User: What surface of sulfur reduction protein DsrE does this nanobody cover?

Target sequence: MSDLKLVLHVSEADRWHAALGNLVNLTALDDVPDVRVVANGSAVYVLQGEHDQLSHMAKAAAKGVVFQVCQNSLKAHDIPEKALPEWAATVPNGVLALAEAQQGGFAYIKP

Starting nanobody: EVQLVESGGGLVQTGDSLRLSCAASGSTFDYWLEAWFRQAPGKQRELVARVEGDDAPSYADFAKVRFTISRDTAKQTVYLQMSSLRPEDTAVYYCAVWNPTGRYWGQGTQVTVSS

Predicted structure:
């Protein structure tokens, strides 16, 4: 299994197209790295409802990508946690989740 | 270093049940995400089931009715109960756990379902 660890930081809703392109390429590898996605800011708005980008996120999650959604950002956008898909996790503070991942050796990528 | 050991696989007939186990060692059982994946010959590894903390588990569509993930934190063990097995369930099954510092895979256990 790959030793690479990547944390993708998506903070703006309009950056999901780039982040998803990265995820498609990363999850197509024979040995998929440990990939986490931390969503905060306006990016959290995209993680609700039903739409093509959310379907692509679900495919990445099914391949082992971990999605971490900032609770503070959800509150700021009046999004209840139950509106998130089942495969998405919440973290209290997205910035702290990013810091903890980097302390654990994750490479920080901002798509 | 966290080590995971899967067990419970084997050769079974269509319609049978199996219970897979994944025992964790090397650290306390303090993972925030546990999952089972499977990989059939020539295919990519795919999610079967996952559970995060005390939340309700989630399942891939093919597993939703027939498989159940559970855990016993006292024994540091994650289970996958599989019922109504079909030939298309034939695969190596892997457990995986995540904590803040990484993702950890077991070595896999073979499940073979004959018609």

Expert: It covers a patch of strands and the neighboring loops and helices. The nanobody's CDR3 loop lies near the target's Lys5, Asp34 and Arg36, CDR1 near Val66, and CDR2 near Glu86 to Ala89, while its framework reaches Ala62 to Gly64. Numbering runs sequentially along each chain, with no antibody scheme. All structures and binding changes here are computed predictions, not observations.

User: Consider the nanobody mutations Phe29 to Ser and Trp32 to Phe, in CDR1. Do they raise, lower, or preserve predicted binding?

Expert: They raise it, and this mutant becomes the current lead. Position 29 has no lasting contact either way. Trp32 rests against the target's Val66, whereas the smaller Phe only grazes Arg36, Val66 and Gln68, and framework Trp105 leaves the target's Met1. These contacts don't explain the gain, and neither mutation can take sole credit.

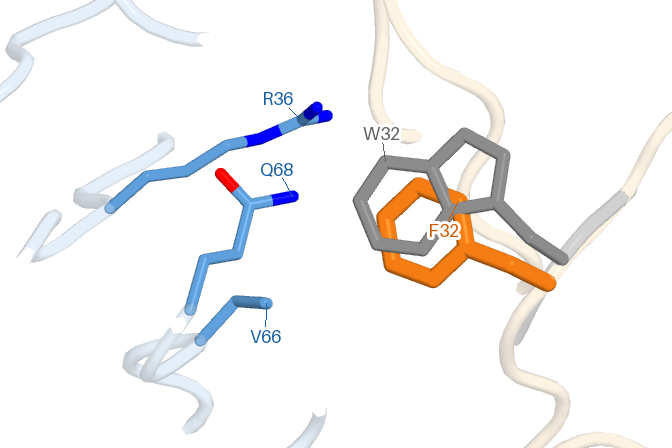
Trp32 to Phe near the target's Arg36, Val66 and Gln68, with the old side chain gray, the new one orange and target residues blue. Each close-up shows one of several predicted models, with close polar atoms joined by dashes; a bond that most other predictions lack is treated as absent in the text.

User: True or false: Phe32 to Tyr with Leu33 to Asn, in CDR1, would cost the current lead some predicted binding.

Expert: True, much is lost, and the model cannot place the mutant reliably. In the current lead, Leu33 sits against the target's Val66, with Phe32 nearby. Both mutations add polar groups, which may suit that hydrophobic spot poorly.

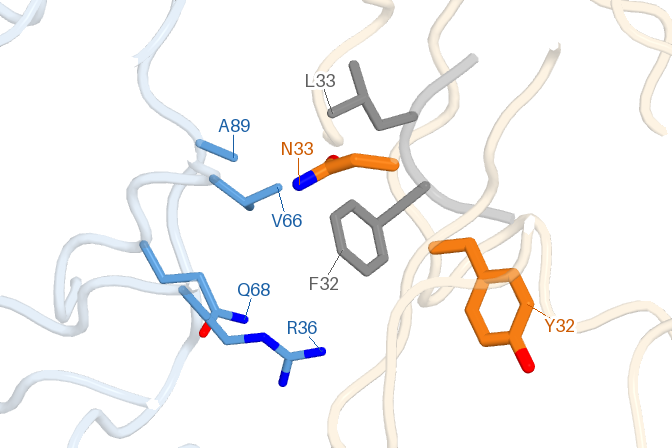
Phe32 to Tyr and Leu33 to Asn, with the target's Arg36, Val66, Gln68 and Ala89.

User: If Arg50 to Ile in CDR2 and Trp98 to Leu in CDR3 were the only differences from the current lead, would predicted binding remain the same?

Expert: No, it would fall sharply, with no dependable binding position. Arg50 lies against the target's Trp87 and hydrogen-bonds to its backbone, which an Ile side chain cannot do. Trp98 covers the target's Val66, and Leu offers less surface. Either loss could be responsible.

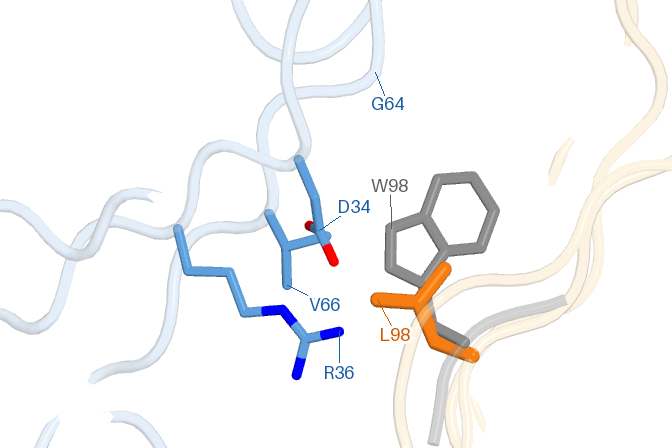
Trp98 to Leu, laid onto the earlier design's pose, with the target's Asp34, Arg36, Gly64 and Val66.

User: Consider Leu33 to Lys in CDR1 with Asn99 to Ser in CDR3. What happens to predicted binding?

Expert: It drops. Ser99 keeps the backbone hydrogen bond to the target's Arg36, but Lys33 only brushes Gly64, Val65 and Val66, suggesting that a charged chain replaces Leu poorly here.

Elsewhere, the nanobody's Arg50 gains a salt bridge to Glu86 and Trp98 reaches Gly64. However, Leu47 loses its backbone bond to the target's Ala62, and Glu52 and Ser58 leave Ala89 and Glu86.

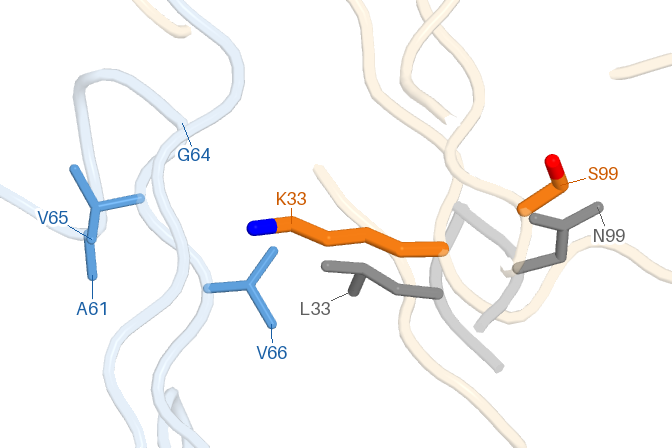
Leu33 to Lys and Asn99 to Ser, with the target's Ala61, Gly64, Val65 and Val66.

User: True or false: Phe32 to Asp, Glu52 to Lys and Gly102 to Tyr, one in each CDR, would weaken predicted binding.

Expert: True, severely, and no trustworthy complex emerges. Asp puts a charge near the target's Val66, and Lys reverses the charge lying against Ala89. Tyr adds bulk where the Gly102 backbone bonds to the target's Arg36. Any of the three might disrupt the fit.

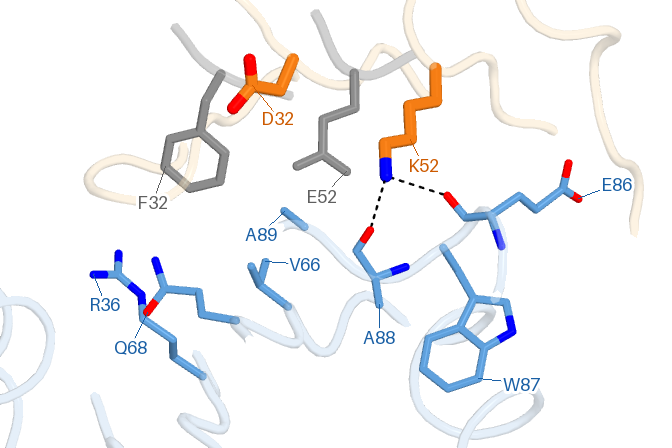
Glu52 to Lys and Phe32 to Asp, with target residues including Arg36, Val66, Glu86 and Ala89.

User: With only Ser58 to Asp in CDR2, plus Pro100 to Ala and Arg103 to Trp in CDR3, would predicted binding stay the same?

Expert: No, it would decrease greatly, leaving the placement uncertain. Arg103 bonds to the backbone of the target's Val32 and Pro33, and both lies against Asp34 and bonds to it through its own backbone. Trp probably cannot reproduce that network. Asp58 may also repel Glu86, which Ser58 touches, and Ala may loosen the loop where Pro100's backbone bonds to Arg36.

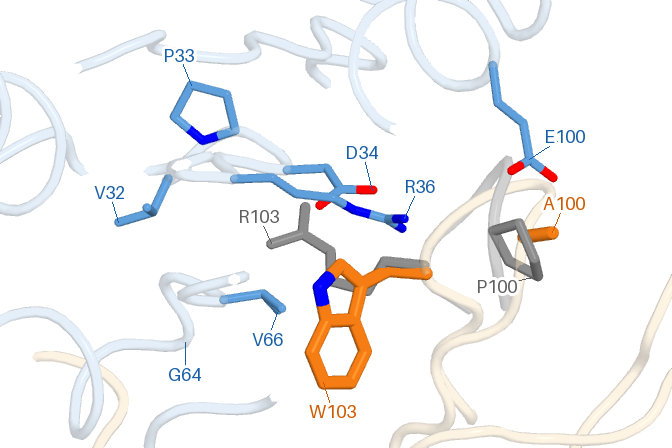
Arg103 to Trp and Pro100 to Ala, laid onto the earlier design's pose, with target residues including Val32, Pro33, Asp34 and Arg36.

User: Consider Pro100 to Leu with Arg103 to Ser, in CDR3. Is predicted binding raised, lowered, or preserved?

Expert: It is lowered greatly, and the model finds no convincing arrangement. Ser is probably too short to reach the target's Val32 and Pro33 as Arg does, while Leu removes proline's backbone constraint near Arg36. Their effects cannot be separated here.

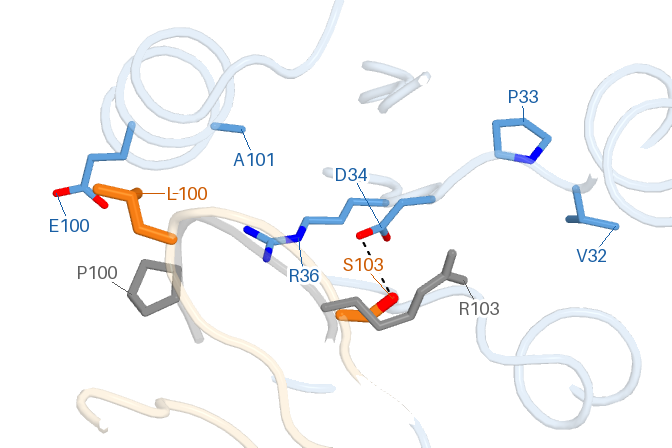
Arg103 to Ser and Pro100 to Leu, with target residues including Val32, Pro33, Asp34 and Arg36.

User: True or false: Pro57 to Thr in CDR2 with Thr101 to Ser in CDR3 would cost some predicted binding.

Expert: False; it gains binding, and this mutant is now the current lead. Thr57 lightly touches the target's Glu86, where Pro makes no consistent contact. Ser101 keeps the backbone bond to Lys5 but gives up Thr's contact with Gly104. Such small shifts leave the gain unexplained.

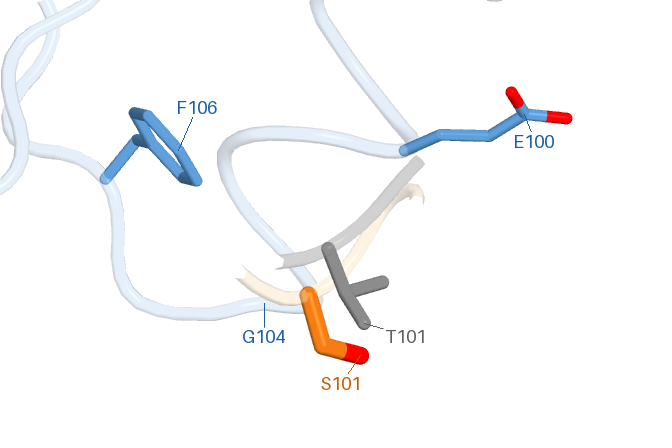
Thr101 to Ser, with the target's Glu100, Gly104 and Phe106.

User: If Arg50 to Met and Thr57 to Ile, in CDR2, were the only differences, would predicted binding hold?

Expert: No, it would fall steeply, with no reliable docking. In the current lead, Arg50 bonds to the backbone of the target's Ala61 and Trp87, while Thr57 only skims Glu86. Met is long but cannot donate those bonds. Both Arg50 replacements fare badly, which points to that residue, though neither comes alone.

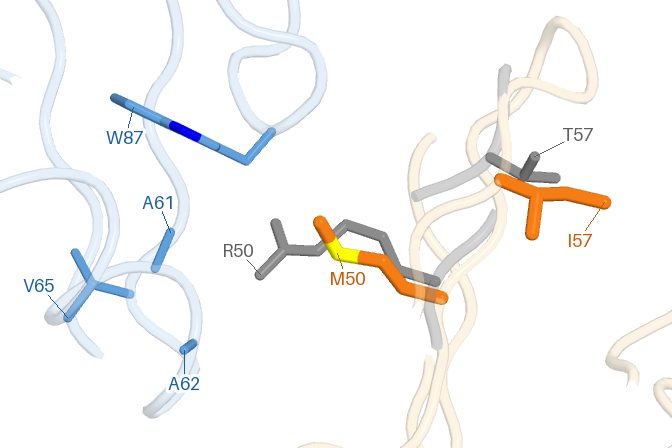
Arg50 to Met and Thr57 to Ile, with the target's Ala61, Ala62, Val65 and Trp87.

User: Consider Arg103 to Leu by itself, in CDR3. Which way does predicted binding go?

Expert: Far down, and the model no longer settles on a complex. This isolates position 103. Leu can donate no side-chain hydrogen bonds to the target's Val32 and Pro33, and has no positive charge to complement Asp34. Arginine's reach and polar tip therefore seem central.

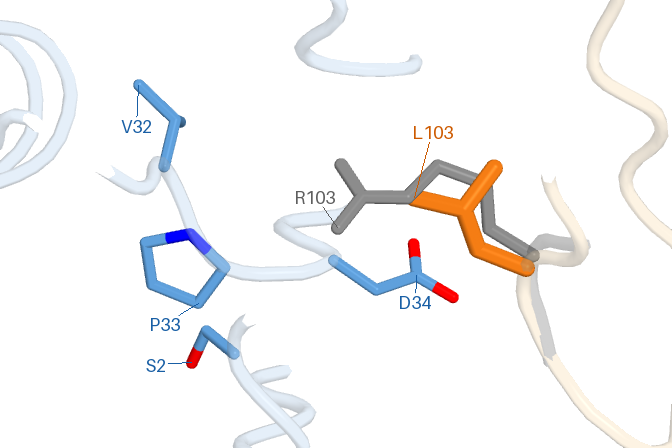
Arg103 to Leu, laid onto the earlier design's pose, with the target's Ser2, Val32, Pro33 and Asp34.

User: True or false: Ala56 to Lys, in CDR2, would cost some predicted binding.

Expert: False; binding improves, making this mutant the current lead. Ala56 has no regular contact with the target, but Lys hydrogen-bonds to the backbone of Ala88. The gain belongs to this one mutation, probably because its long chain brings a donor within reach of a backbone carbonyl.

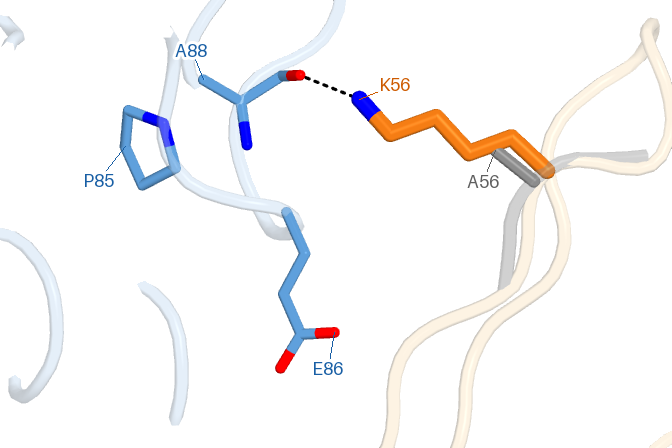
Ala56 to Lys, with the target's Pro85, Glu86 and Ala88.

User: If Tyr31 to Leu and Glu34 to Met in CDR1, with Ser58 to Ala in CDR2, were the only differences, would predicted binding remain the same?

Expert: No, it would increase, and this mutant takes over as the current lead. Positions 31 and 34 have no persistent target contact before or after. Ser58 touches the target's Glu86, while Ala meets both Glu86 and Trp87. A small nonpolar group may nestle better there, although the CDR1 mutations could contribute indirectly.

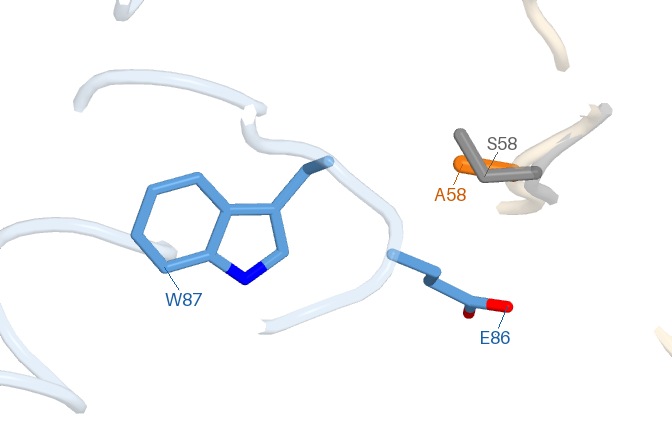
Ser58 to Ala, with the target's Glu86 and Trp87.

User: Consider Phe32 to Tyr and Leu33 to Val in CDR1, with Pro100 to Leu in CDR3. How does predicted binding respond?

Expert: It drops heavily, and the mutant has no credible placement. In the current lead, Phe32 leans on the target's Arg36, Leu33 meets Val66, and Pro100 skims Arg36, Glu100, Ala101 and Phe106. Tyr adds a hydroxyl, Val shortens the reach, and Leu may reshape CDR3. The culprit is unclear.

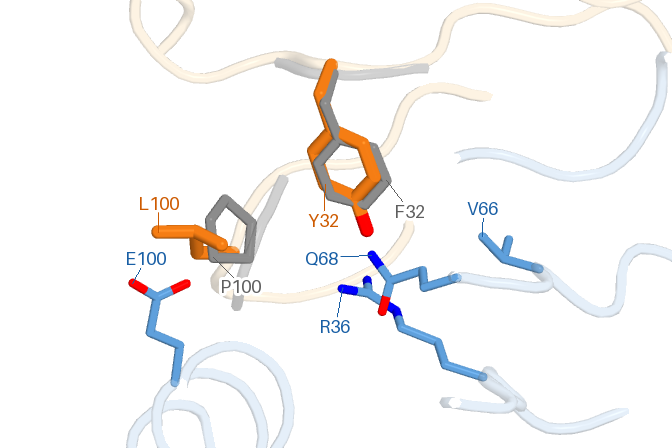
Pro100 to Leu and Phe32 to Tyr, laid onto the earlier design's pose, with the target's Arg36, Val66, Gln68 and Glu100.

User: True or false: Tyr59 to His in CDR2 with Asn99 to Arg in CDR3 would reduce predicted binding.

Expert: False; binding is roughly retained, and the current lead stays. His grazes the target's Glu86 as Tyr does. Arg99 keeps the bond to Arg36, presumably because it comes from the backbone, although the nanobody's Gly102 loses its own bond to that residue.

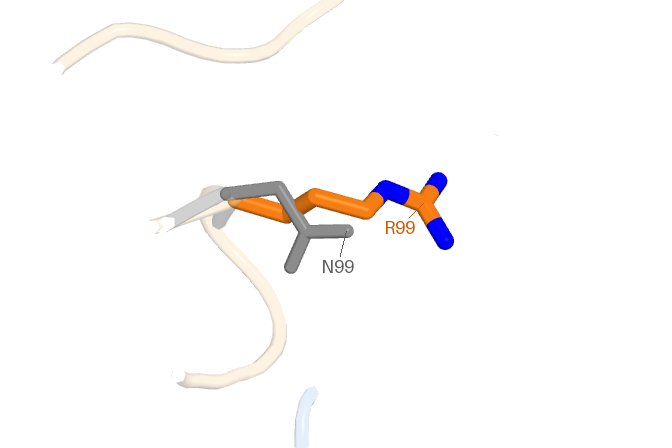
Asn99 to Arg, with no target residue close enough to be drawn.

User: With only Tyr59 to Lys in CDR2 and Ser101 to Gln in CDR3, would predicted binding remain the same?

Expert: Yes, about the same, so neither is carried forward. Lys59 makes only glancing contact with the target's Glu86, despite their opposite charges. Gln101 preserves the backbone bond to Lys5, which needs no particular side chain.

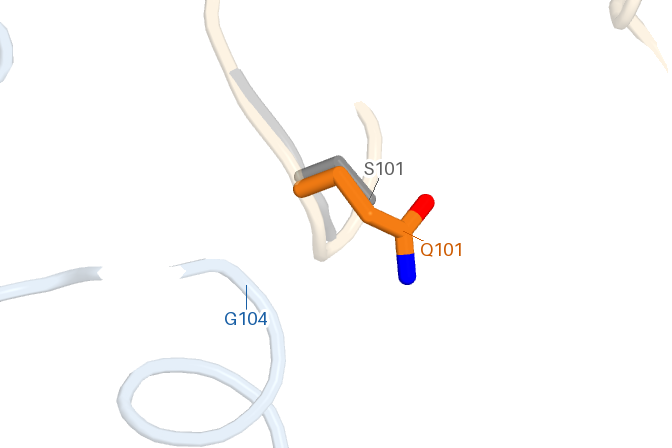
Ser101 to Gln, with the target's Gly104.

User: Consider Ser101 to Arg with Arg103 to Asn, in CDR3. Do they raise, lower, or preserve predicted binding?

Expert: They lower it. Arg101 touches the target's Gly104 but loses the Lys5 bond. Asn103 still meets Asp34 and bonds to Arg36, yet loses the hydrogen bonds to Val32, Pro33 and Asp34.

The nanobody's Pro100 gains a backbone bond to Ala101, while framework Gln44 loses its bond to Leu29 and its close fit against Lys63. The new contacts apparently fail to make up for the old.

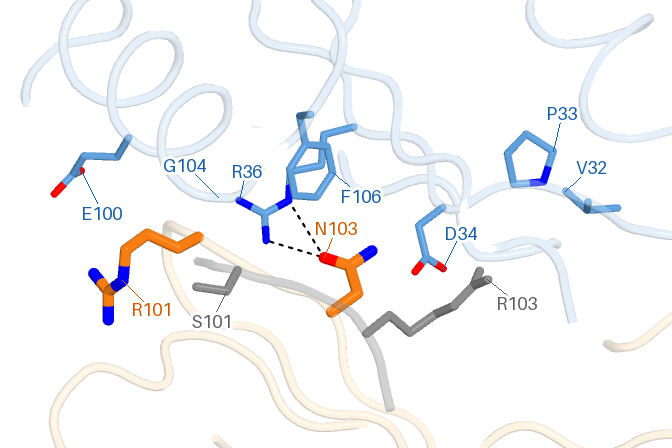
Arg103 to Asn and Ser101 to Arg, with target residues including Val32, Pro33, Asp34, Arg36 and Gly104.

User: True or false: Tyr59 to Met in CDR2 with Trp98 to Phe in CDR3 would cost some predicted binding.

Expert: False; it is about unchanged, and the current lead stands. Met59 again just brushes the target's Glu86. Phe98 covers Val66 as Trp does, suggesting that a smaller aromatic ring suffices, while the nanobody's Phe32 shifts from Arg36 to Val66.

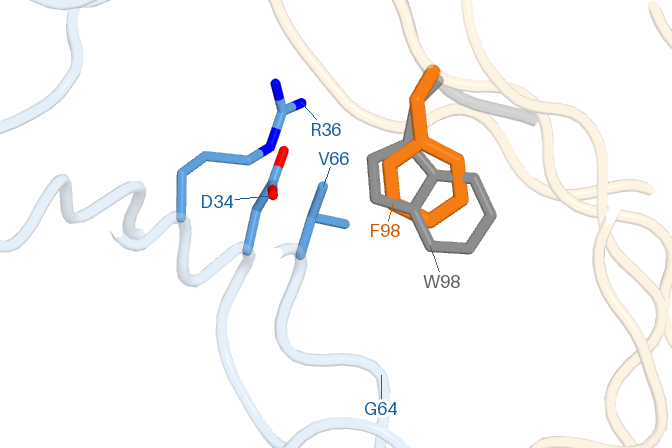
Trp98 to Phe, with the target's Asp34, Arg36, Gly64 and Val66.

User: Which design is best overall?

Expert: It carries Phe29 to Ser, Tyr31 to Leu, Trp32 to Phe, Glu34 to Met, Ala56 to Lys, Pro57 to Thr, Ser58 to Ala and Thr101 to Ser. Its predicted binding is far better than the start's, and its interface is modelled with confidence.

Final nanobody: EVQLVESGGGLVQTGDSLRLSCAASGSTSDLFLMAWFRQAPGKQRELVARVEGDDKTAYADFAKVRFTISRDTAKQTVYLQMSSLRPEDTAVYYCAVWNPSGRYWGQGTQVTVSS

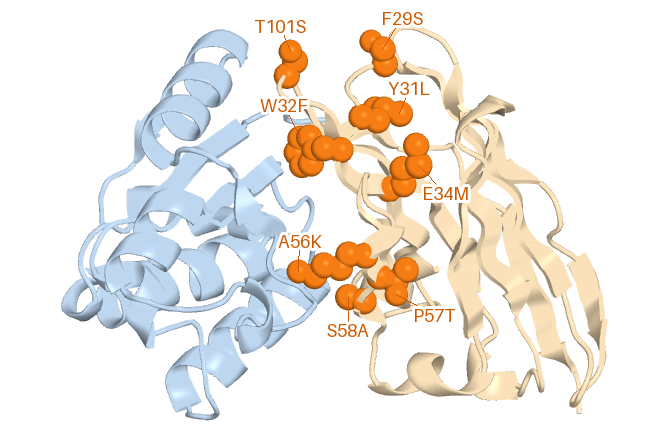
The final complex, with the target pale blue, the nanobody pale orange and side chains that differ from the start as orange spheres.

User: What does this target want from a binder?

Expert: The predictions favor long hydrogen-bond donors that reach the target's backbone: Arg103 for Val32 and Pro33, Lys56 for Ala88, and Arg50 for Trp87. The first two are supported by single mutations. Around the target's Val66 and Arg36, they favor hydrophobic side chains, with Phe32, Leu33 and an aromatic residue at 98. Small Ala58 appears to suit Glu86 and Trp87.

The nanobody's positions 99, 101 and 102 bond through their backbone to Arg36 and Lys5; 99 and 101 tolerate some variation, as does peripheral 59. The unmutated framework also contributes, with Phe37, Gln44 and Leu47 meeting the target around Ala62 to Gly64, and Lys64 forming a salt bridge to Glu86.

Above all, the predictions argue against replacing Arg103. With less certainty, since those mutations come in combinations, they disfavor replacing Arg50 or Pro100 and putting polar or charged groups at 32 and 33.